# Side-chain substitutions in a minibinder against an Actinomycetes protein

The starting design was an 88-residue helical minibinder directed at an unannotated protein from an Actinomycetes bacterium, or possibly one domain of it.

Target: MHMGRVLIVANETLRSEELYDAVLARAAAGHTLRFVVPLRIPRYADLGGLSMYGFVSLEAADADAVERDGCARLDEVLARLDRDGVRATGRVRCVDPMAAIDRELERHLVDEIIVSTKARAISRWLGVDLPRRVERRFAAVKVTTIENRVRVNAVAG

Starting design: MSLKEEVIKEAKKNPNLYEKLKKAYKEEPEVQGMSFEEFIPAFLAEAFYYIQNLKDEDVEESLQNSSGAKDLFNIYYKLKEKYPDKFQ

Predicted complex (target, then binder):
């Protein structure tokens, strides 16, 4: 008898409590849990000075250090789950998120994909925000989106 | 004219894009203390960063799923052609 299989996709939000609670809920429902942490190392850091206003480059970063950090963050989450009696597996993949998901799905049937991501206006504006891309590519699979935003306290009223 | 000034100029030439940028400015949580004219090049730099890292299939998907993406691609390629050293 096969239990349901849940694929969790996260990087920046891997440590979020909202994601953790969602994972615990799937474990309590008897599902098996698989994490994939896509690590993408950007090719370019600086667009003629434009970067001073808005983005962080990893181009100068040691690729091995980025991978080690991703592995450490994943191991931490898996260890925390183990302490709570939840067995899960996971892997860091140094590819873009859609490729990482494709590789996981080549190996196993999946009943649900949980996409945990930071909400970014520009990716939605370009129509390439990860949750919508996953929903479009894998329409037959249940997709659950967890978007972490900085709490926007700033709307007066 | 600097690339920063060129980006602002291109944004102002396109009223539809300019209005979308105003909306994004009001909704973007990371704009603390930034004027709108500082926001434009910062926001479009992030857009250019995404565009630089798109595969061909992702570009097609973007154009099929966003009516505004074309304007961003047009500005990106126009400025990349004009300032190739700053985009590679």
């Amino acid at each position: 008898m096969h239990m349901g299989r849940v694929l969790i996709v996260a990087n920046e939000t891997l440590r979020s409590e909202e994601l953790y609670d969602a994972v615990l809920a799937r474990a309590a429902a008897g599902h098996t849990l698989r994490f994939v942490v896509p690590l993408r190392i950007p090719r370019y850091a600086d667009l003629g000075g434009l970067s001073m206003y808005g983005f962080v480059s990893l181009e100068a970063a040691d690729a091995d250090a980025v991978e080690r950090d991703g592995c450490a963050r994943l191991d931490e989450v898996l260890a925390r789950l183990d302490r709570d009696g939840v067995r899960a597996t996971g892997r860091v993949r140094c590819v873009d998120p859609m490729a990482a998901i494709d590789r996981e799905l080549e190996r196993h049937l999946v009943d649900e994909i949980i996409v945990s991501t930071k909400a970014r206006a520009i990716s939605r504006w370009l129509g390439v925000d990860l949750p919508r891309r996953v929903e479009r590519r894998f329409a037959a699979v249940k997709v659950t989106t967890i978007e972490n935003r900085v709490r926007v306290n700033a709307v007066a009223g | 004219m600097s690339l920063k000034e060129e980006v602002i100029k291109e944004a102002k030439k396109n009223p539809n894009l300019y209005e979308k940028l105003k909306k994004a400015y009001k909704e973007e949580p990371e704009v603390q203390g930034m004027s709108f004219e500082e926001f434009i090049p910062a926001f479009l730099a992030e857009a250019f960063y995404y565009i630089q890292n798109l595969k061909d299939e992702d570009v097609e998907e973007s154009l099929q799923n966003s009516s505004g993406a074309k304007d961003l691609f047009n500005i990106y390629y126009k400025l990349k052609e004009k300032y190739p050293d700053k985009f590679q």

All structures and outcomes came from computational prediction, and real binding may differ.

Binder helix 3 lay against target I122 and reached across to target L50 and Y53. Binder helices 2 and 5 packed on target W125, helices 3 and 5 met target L126, and helix 4 formed salt bridges with target R133 and R136. Each trial altered the template, meaning the best design up to that point.

## Helices 3 and 4 of the binder

Trial 1 made Y50->D in helix 3, and the predicted complex was about as tight as with the template. The tyrosine had packed on target I122 and S123. In a shifted pose, the aspartate hydrogen-bonded to target S123 and packed on target V128, which may have offset the loss of the ring. The template was kept.

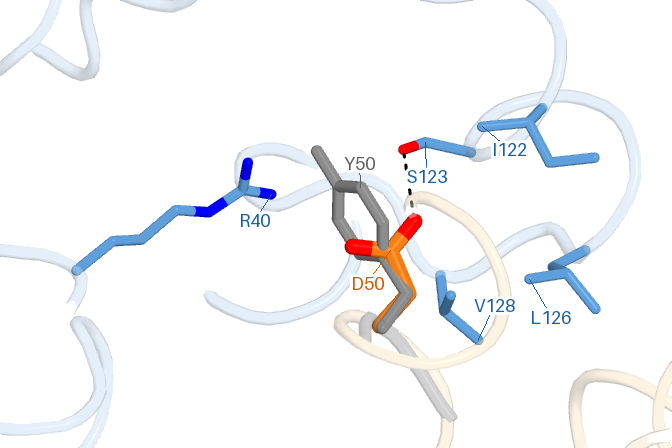
Y50->D near target I122, S123 and V128, with the old binder laid onto the new pose, the old side chain gray, the new one orange and target residues blue. Dashes in these pictures mark polar contacts in a single prediction; some don't hold up in repeat predictions, and the text doesn't count them.

Trial 2 combined M34->L in a loop with A42->P in helix 3, and was expected to come out behind the template. The methionine had grazed target Y53, whereas the leucine made no lasting contact. The proline packed on target Y53 as the alanine had, but the pose moved and binder N53 and K55 lost their bonds to target R40 and D96. Proline can distort a helix, although the two substitutions were not tested separately.

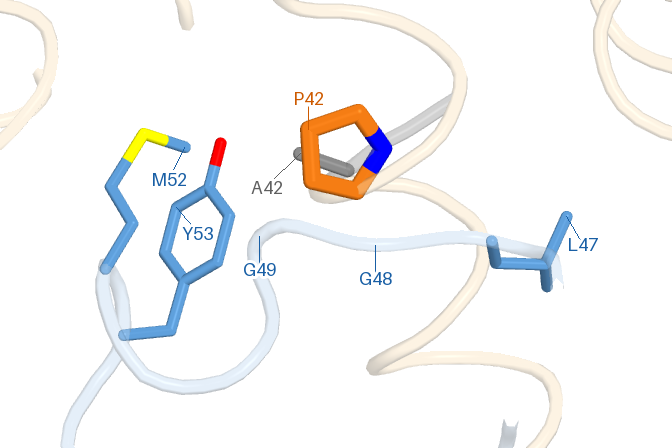
A42->P near target M52 and Y53, with the old binder laid onto the new pose.

Trial 3 compared N65->K in helix 4 with the template, and predicted binding was roughly equivalent. The asparagine had packed on target R136, while the lysine sat near the like charge of target R132. New contacts in the shifted pose, including a hydrogen bond from binder Y50 to target S123, may have balanced the repulsion. The substitution was not retained.

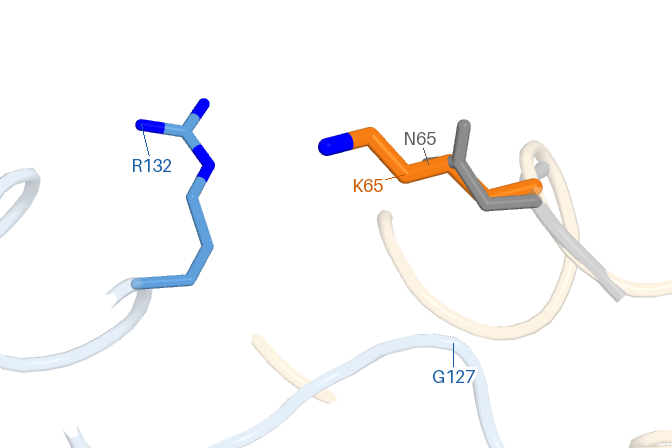
N65->K near target G127 and R132, with the old binder laid onto the new pose.

In trial 4, the A45->G variant was modelled as binding less tightly than the template. This helix 3 alanine had packed on target L50, and in the altered pose the glycine only brushed target L47. Removing the methyl group probably cost both packing and helix stability.

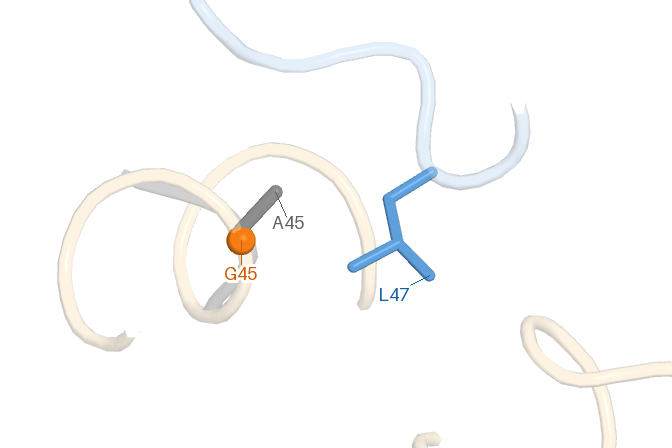
A45->G near target L47, with the old binder laid onto the new pose.

## Around the target's W125–R133 stretch

With S66->T in trial 5, the binder was predicted to rank below the template. The serine, in the loop after helix 4, had hydrogen-bonded to the backbone of target W125 and packed on target L126. The variant could not be placed with confidence. Threonine retains a hydroxyl, so its added methyl branch may have crowded this close approach.

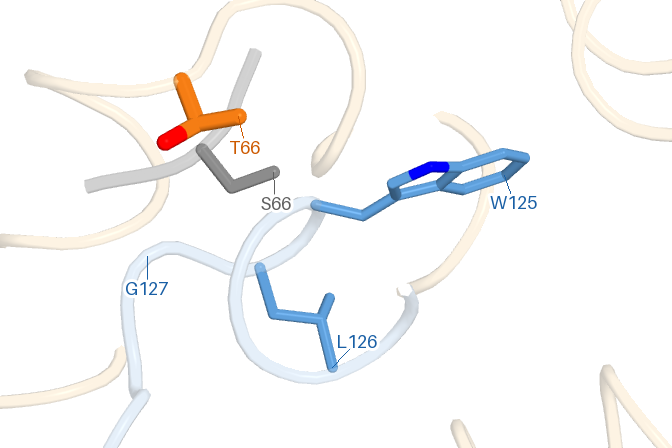
S66->T near target W125, L126 and G127.

Trial 6 introduced L54->D in the loop after helix 3, and the complex was predicted to be far looser than with the template. The leucine had no persistent target contact and the variant had no reliable pose, so contacts did not explain the result. A hydrophobic side chain may have been needed to organize the loop.

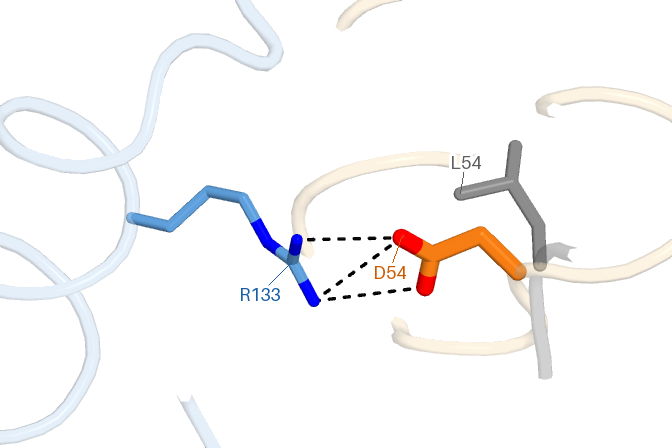
L54->D near target R133.

Y50->L, tested in trial 7, was expected to come out about level with the template. The leucine preserved the tyrosine's packing on target I122 and S123 and also reached target L126. Together with the aspartate result, this suggested a tolerant position that did not require an aromatic ring. The tyrosine stayed.

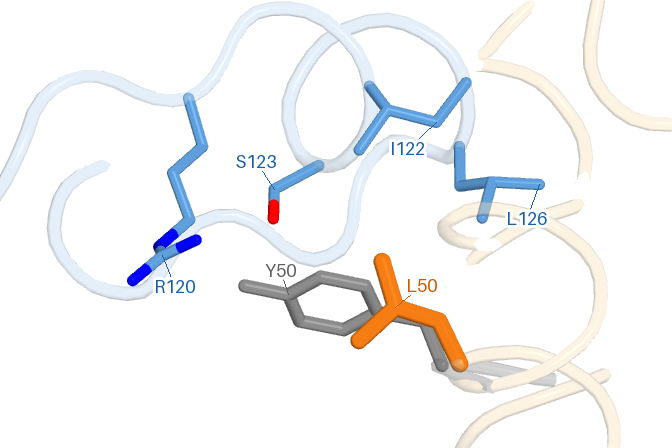
Y50->L near target I122, S123 and L126.

Trial 8 set L72->N in helix 5 against the template, and predicted binding was much weaker. The leucine had packed on both target W125 and L126, and no dependable pose emerged without it. A polar amide was presumably a poor partner for these nonpolar side chains.

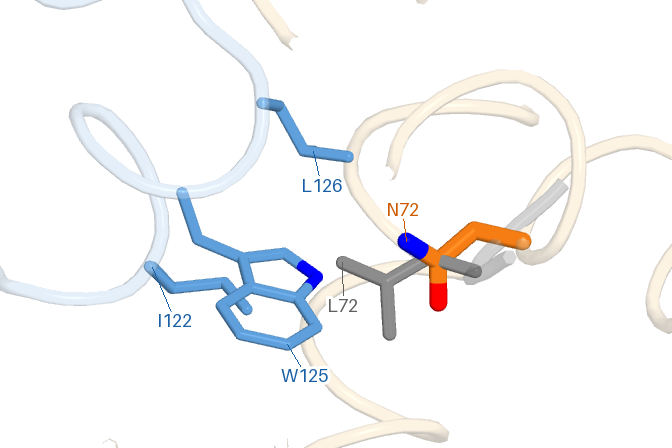
L72->N near target I122, W125 and L126.

## The binder's tail and helix 3

In trial 9, the F87->L variant was computed to bind less tightly than the template. The phenylalanine, in the C-terminal tail, had packed on target L47, but the leucine found no stable partner. Neighboring binder K86 also left target G48 as the pose shifted. The larger ring probably supplied the reach to hold the tail against the target.

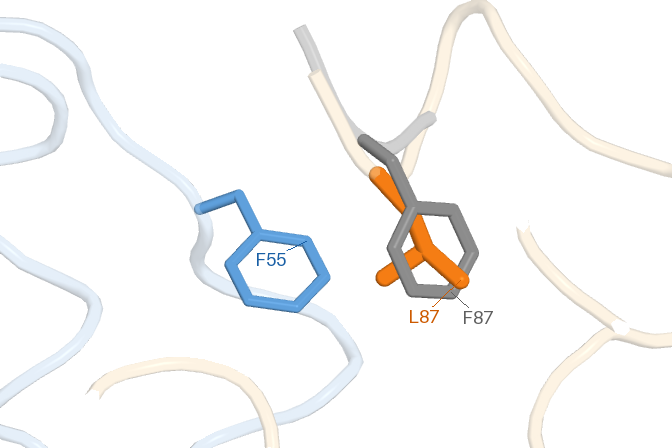
F87->L and target F55, with the old binder laid onto the new pose.

With E46->R and I51->L together in trial 10, the binder was predicted to rank far below the template. In helix 3, the glutamate had packed on target I122 and the isoleucine on target L126. The variant's placement was uncertain. Charge reversal near an arginine-rich surface and altered hydrophobic shape were both plausible causes, and could not be distinguished.

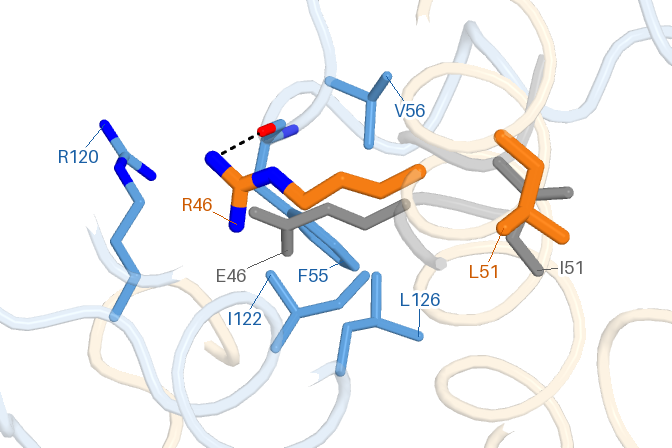
E46->R and I51->L near target R120, I122 and L126.

Trial 11 made Q52->K in helix 3, and the modelled complex was looser than with the template. The glutamine had lightly touched target R43 and Y44, whereas the lysine settled on nothing. Binder Y49 and N53 also lost their contacts with target P42 and R40. A positive charge may have been unwelcome beside this arginine-bearing target loop.

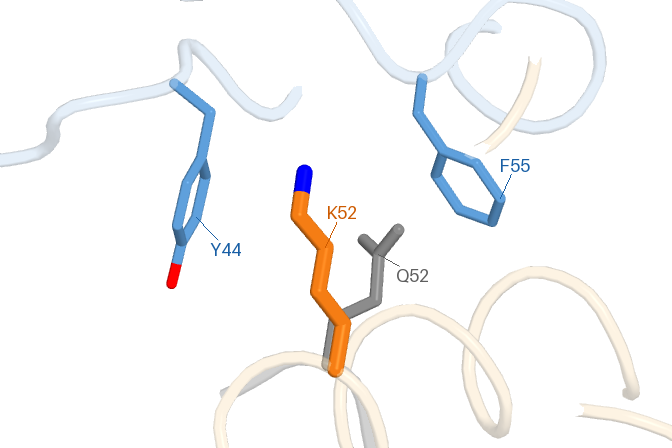
Q52->K near target Y44 and F55, with the old binder laid onto the new pose.

## Helices 2, 3 and 4 of the binder

Trial 12 paired A24->E in helix 2 with E61->Q in helix 4, and was expected to come out ahead of the template. The alanine had lacked a consistent contact, but the glutamate packed on target A121 and W125, hydrogen-bonded to that tryptophan and formed a salt bridge with target R124. Binder position 61 exchanged salt bridges with target R133 and R136 for a hydrogen bond to the latter and packing on target V128. The pose also shifted, and neither substitution could be credited alone. This variant became the template.

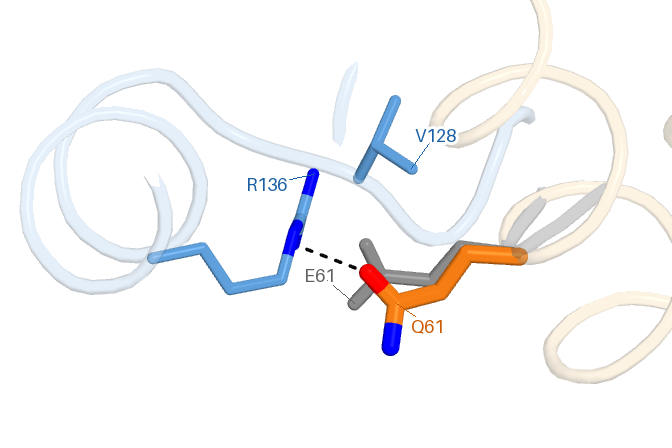
E61->Q near target V128 and R136, with the old binder laid onto the new pose.

Trial 13 compared P41->L in helix 3 with the new template, and predicted binding was weaker. The proline had only skimmed target L47, and the leucine made no sustained contact. The pose moved, separating binder F39 and A42 from target Y53 and bringing binder K55 near the like charge of target R137. The proline may have mattered mainly for local backbone shape.

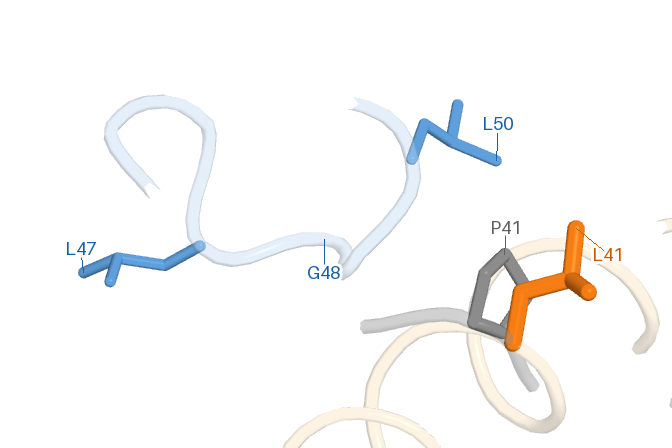
P41->L near target L47, G48 and L50.

In trial 14, the variant carrying K20->F and P41->V was modelled as binding far less tightly than the template. The helix 2 lysine had packed on target W125, a contact suited to its long, flexible chain, and the proline had grazed target L47. No trustworthy pose was obtained. A rigid ring beside the tryptophan, loss of the proline, or both could have been responsible.

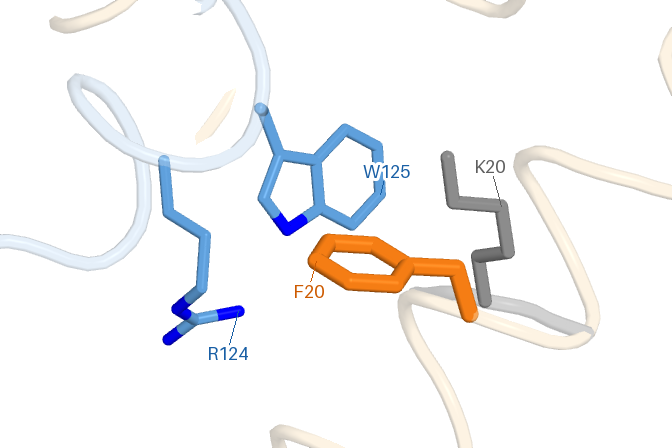
K20->F near target R124 and W125, with the variant laid onto the earlier design's pose.

With I51->N in trial 15, the binder was predicted to rank far below the template. The helix 3 isoleucine had packed on target L126, and the variant lacked a well-defined pose. As at binder position 72, a polar amide probably disrupted the hydrophobic surroundings of that target leucine.

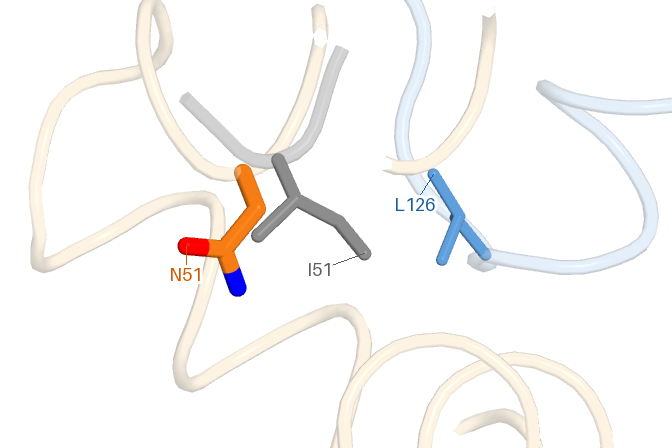
I51->N near target L126, with the variant laid onto the earlier design's pose.

## The loops flanking binder helix 4

Trial 16 introduced K55->D in the loop before helix 4, and the predicted complex was tighter than with the template. The lysine, by then no longer paired with target D96, had lightly touched target R133. The aspartate made only glancing contact with target R136 and R137, but binder E57 gained a salt bridge with target R136. A negative charge probably suited this arginine cluster better. The substitution was carried forward.

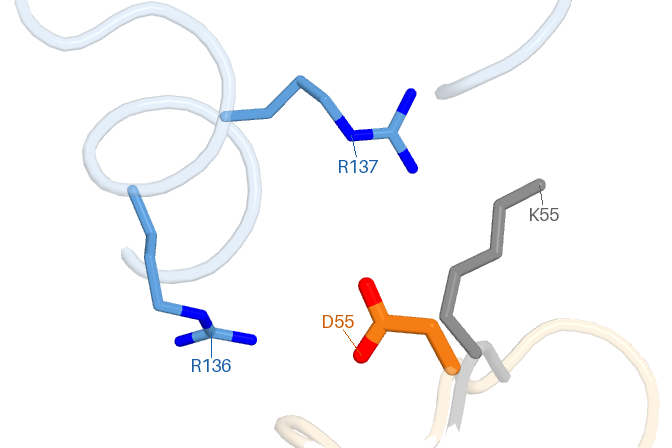
K55->D near target R136 and R137.

S66->I, tested in trial 17, was expected to come out far behind the template. Isoleucine lacked the hydroxyl with which serine could bond to the backbone of target W125, and the variant could not be positioned reliably. Together with the threonine result, this suggested that the site beside target L126 had little room for a branched side chain.

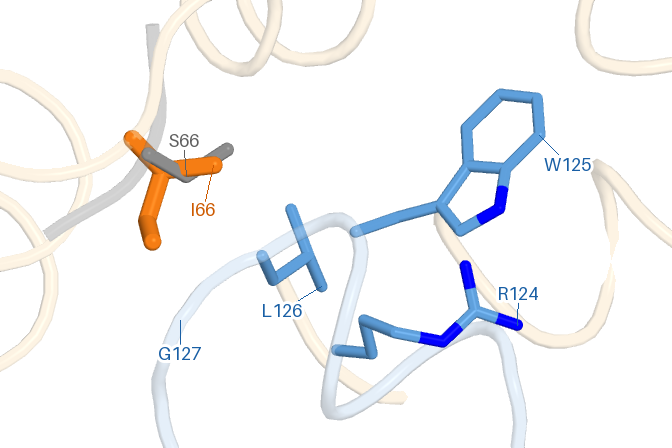
S66->I near target W125, L126 and G127, with the variant laid onto the earlier design's pose.

Trial 18 set L54->F against the template, and predicted binding was stronger. In this template the loop leucine packed on target V128 and R133. The phenylalanine kept both contacts and extended to target L126. Consistent with the aspartate result, the position appeared to favor nonpolar bulk. The substitution was retained.

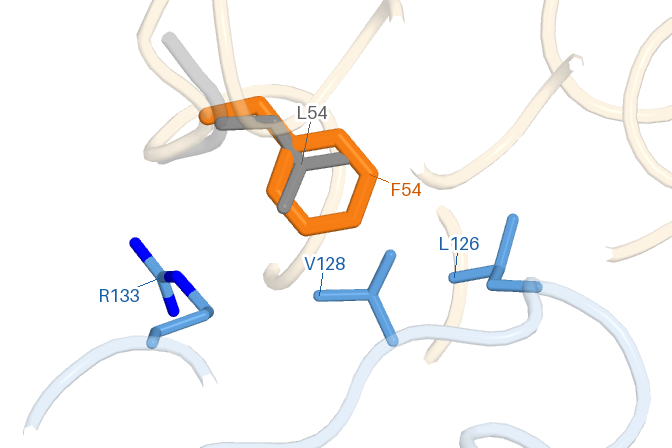
L54->F near target L126, V128 and R133.

## The interface as a whole

The best design carried A24->E, L54->F, K55->D and E61->Q. It had a confidently modelled interface and was predicted to bind far better than the starting design.

Final design: MSLKEEVIKEAKKNPNLYEKLKKEYKEEPEVQGMSFEEFIPAFLAEAFYYIQNFDDEDVEQSLQNSSGAKDLFNIYYKLKEKYPDKFQ

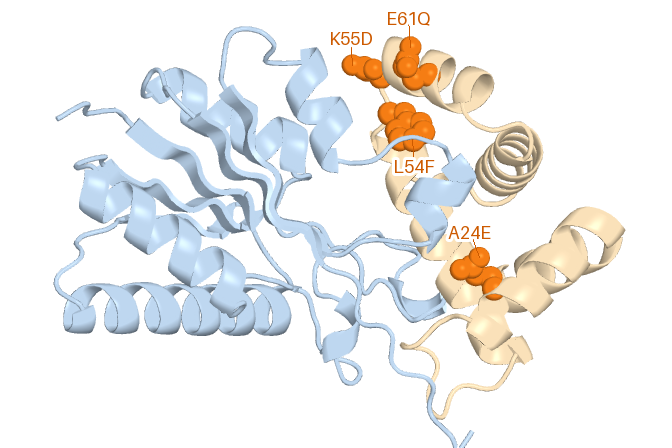
The final complex, with the target pale blue, the binder pale orange and side chains that differ from the start as orange spheres.

The predictions favored hydrophobic enclosure of target I122, W125 and L126, supplied by binder L17, L21, F43, I51, F54 and L72. Binder position 54 did best with an aromatic ring, and position 66 with a small serine bonded to the target backbone. Position 50 accepted tyrosine, leucine or aspartate. Toward target Y44 and L47, the predictions favored keeping binder P41, A45, Q52 and F87.

Around the hydrophobic center, the modelled interface matched target arginines with binder acids: E24 with target R124, E46 with target R120, and D55 and D58 near target R133, R136 and R137. Glutamate 24 was tested only alongside glutamine 61, so the support applied to that binder pair. The predictions argued against polar replacements at binder positions 51, 54 and 72, branched side chains at 66, glycine at 45, and lysine at 52 or 55.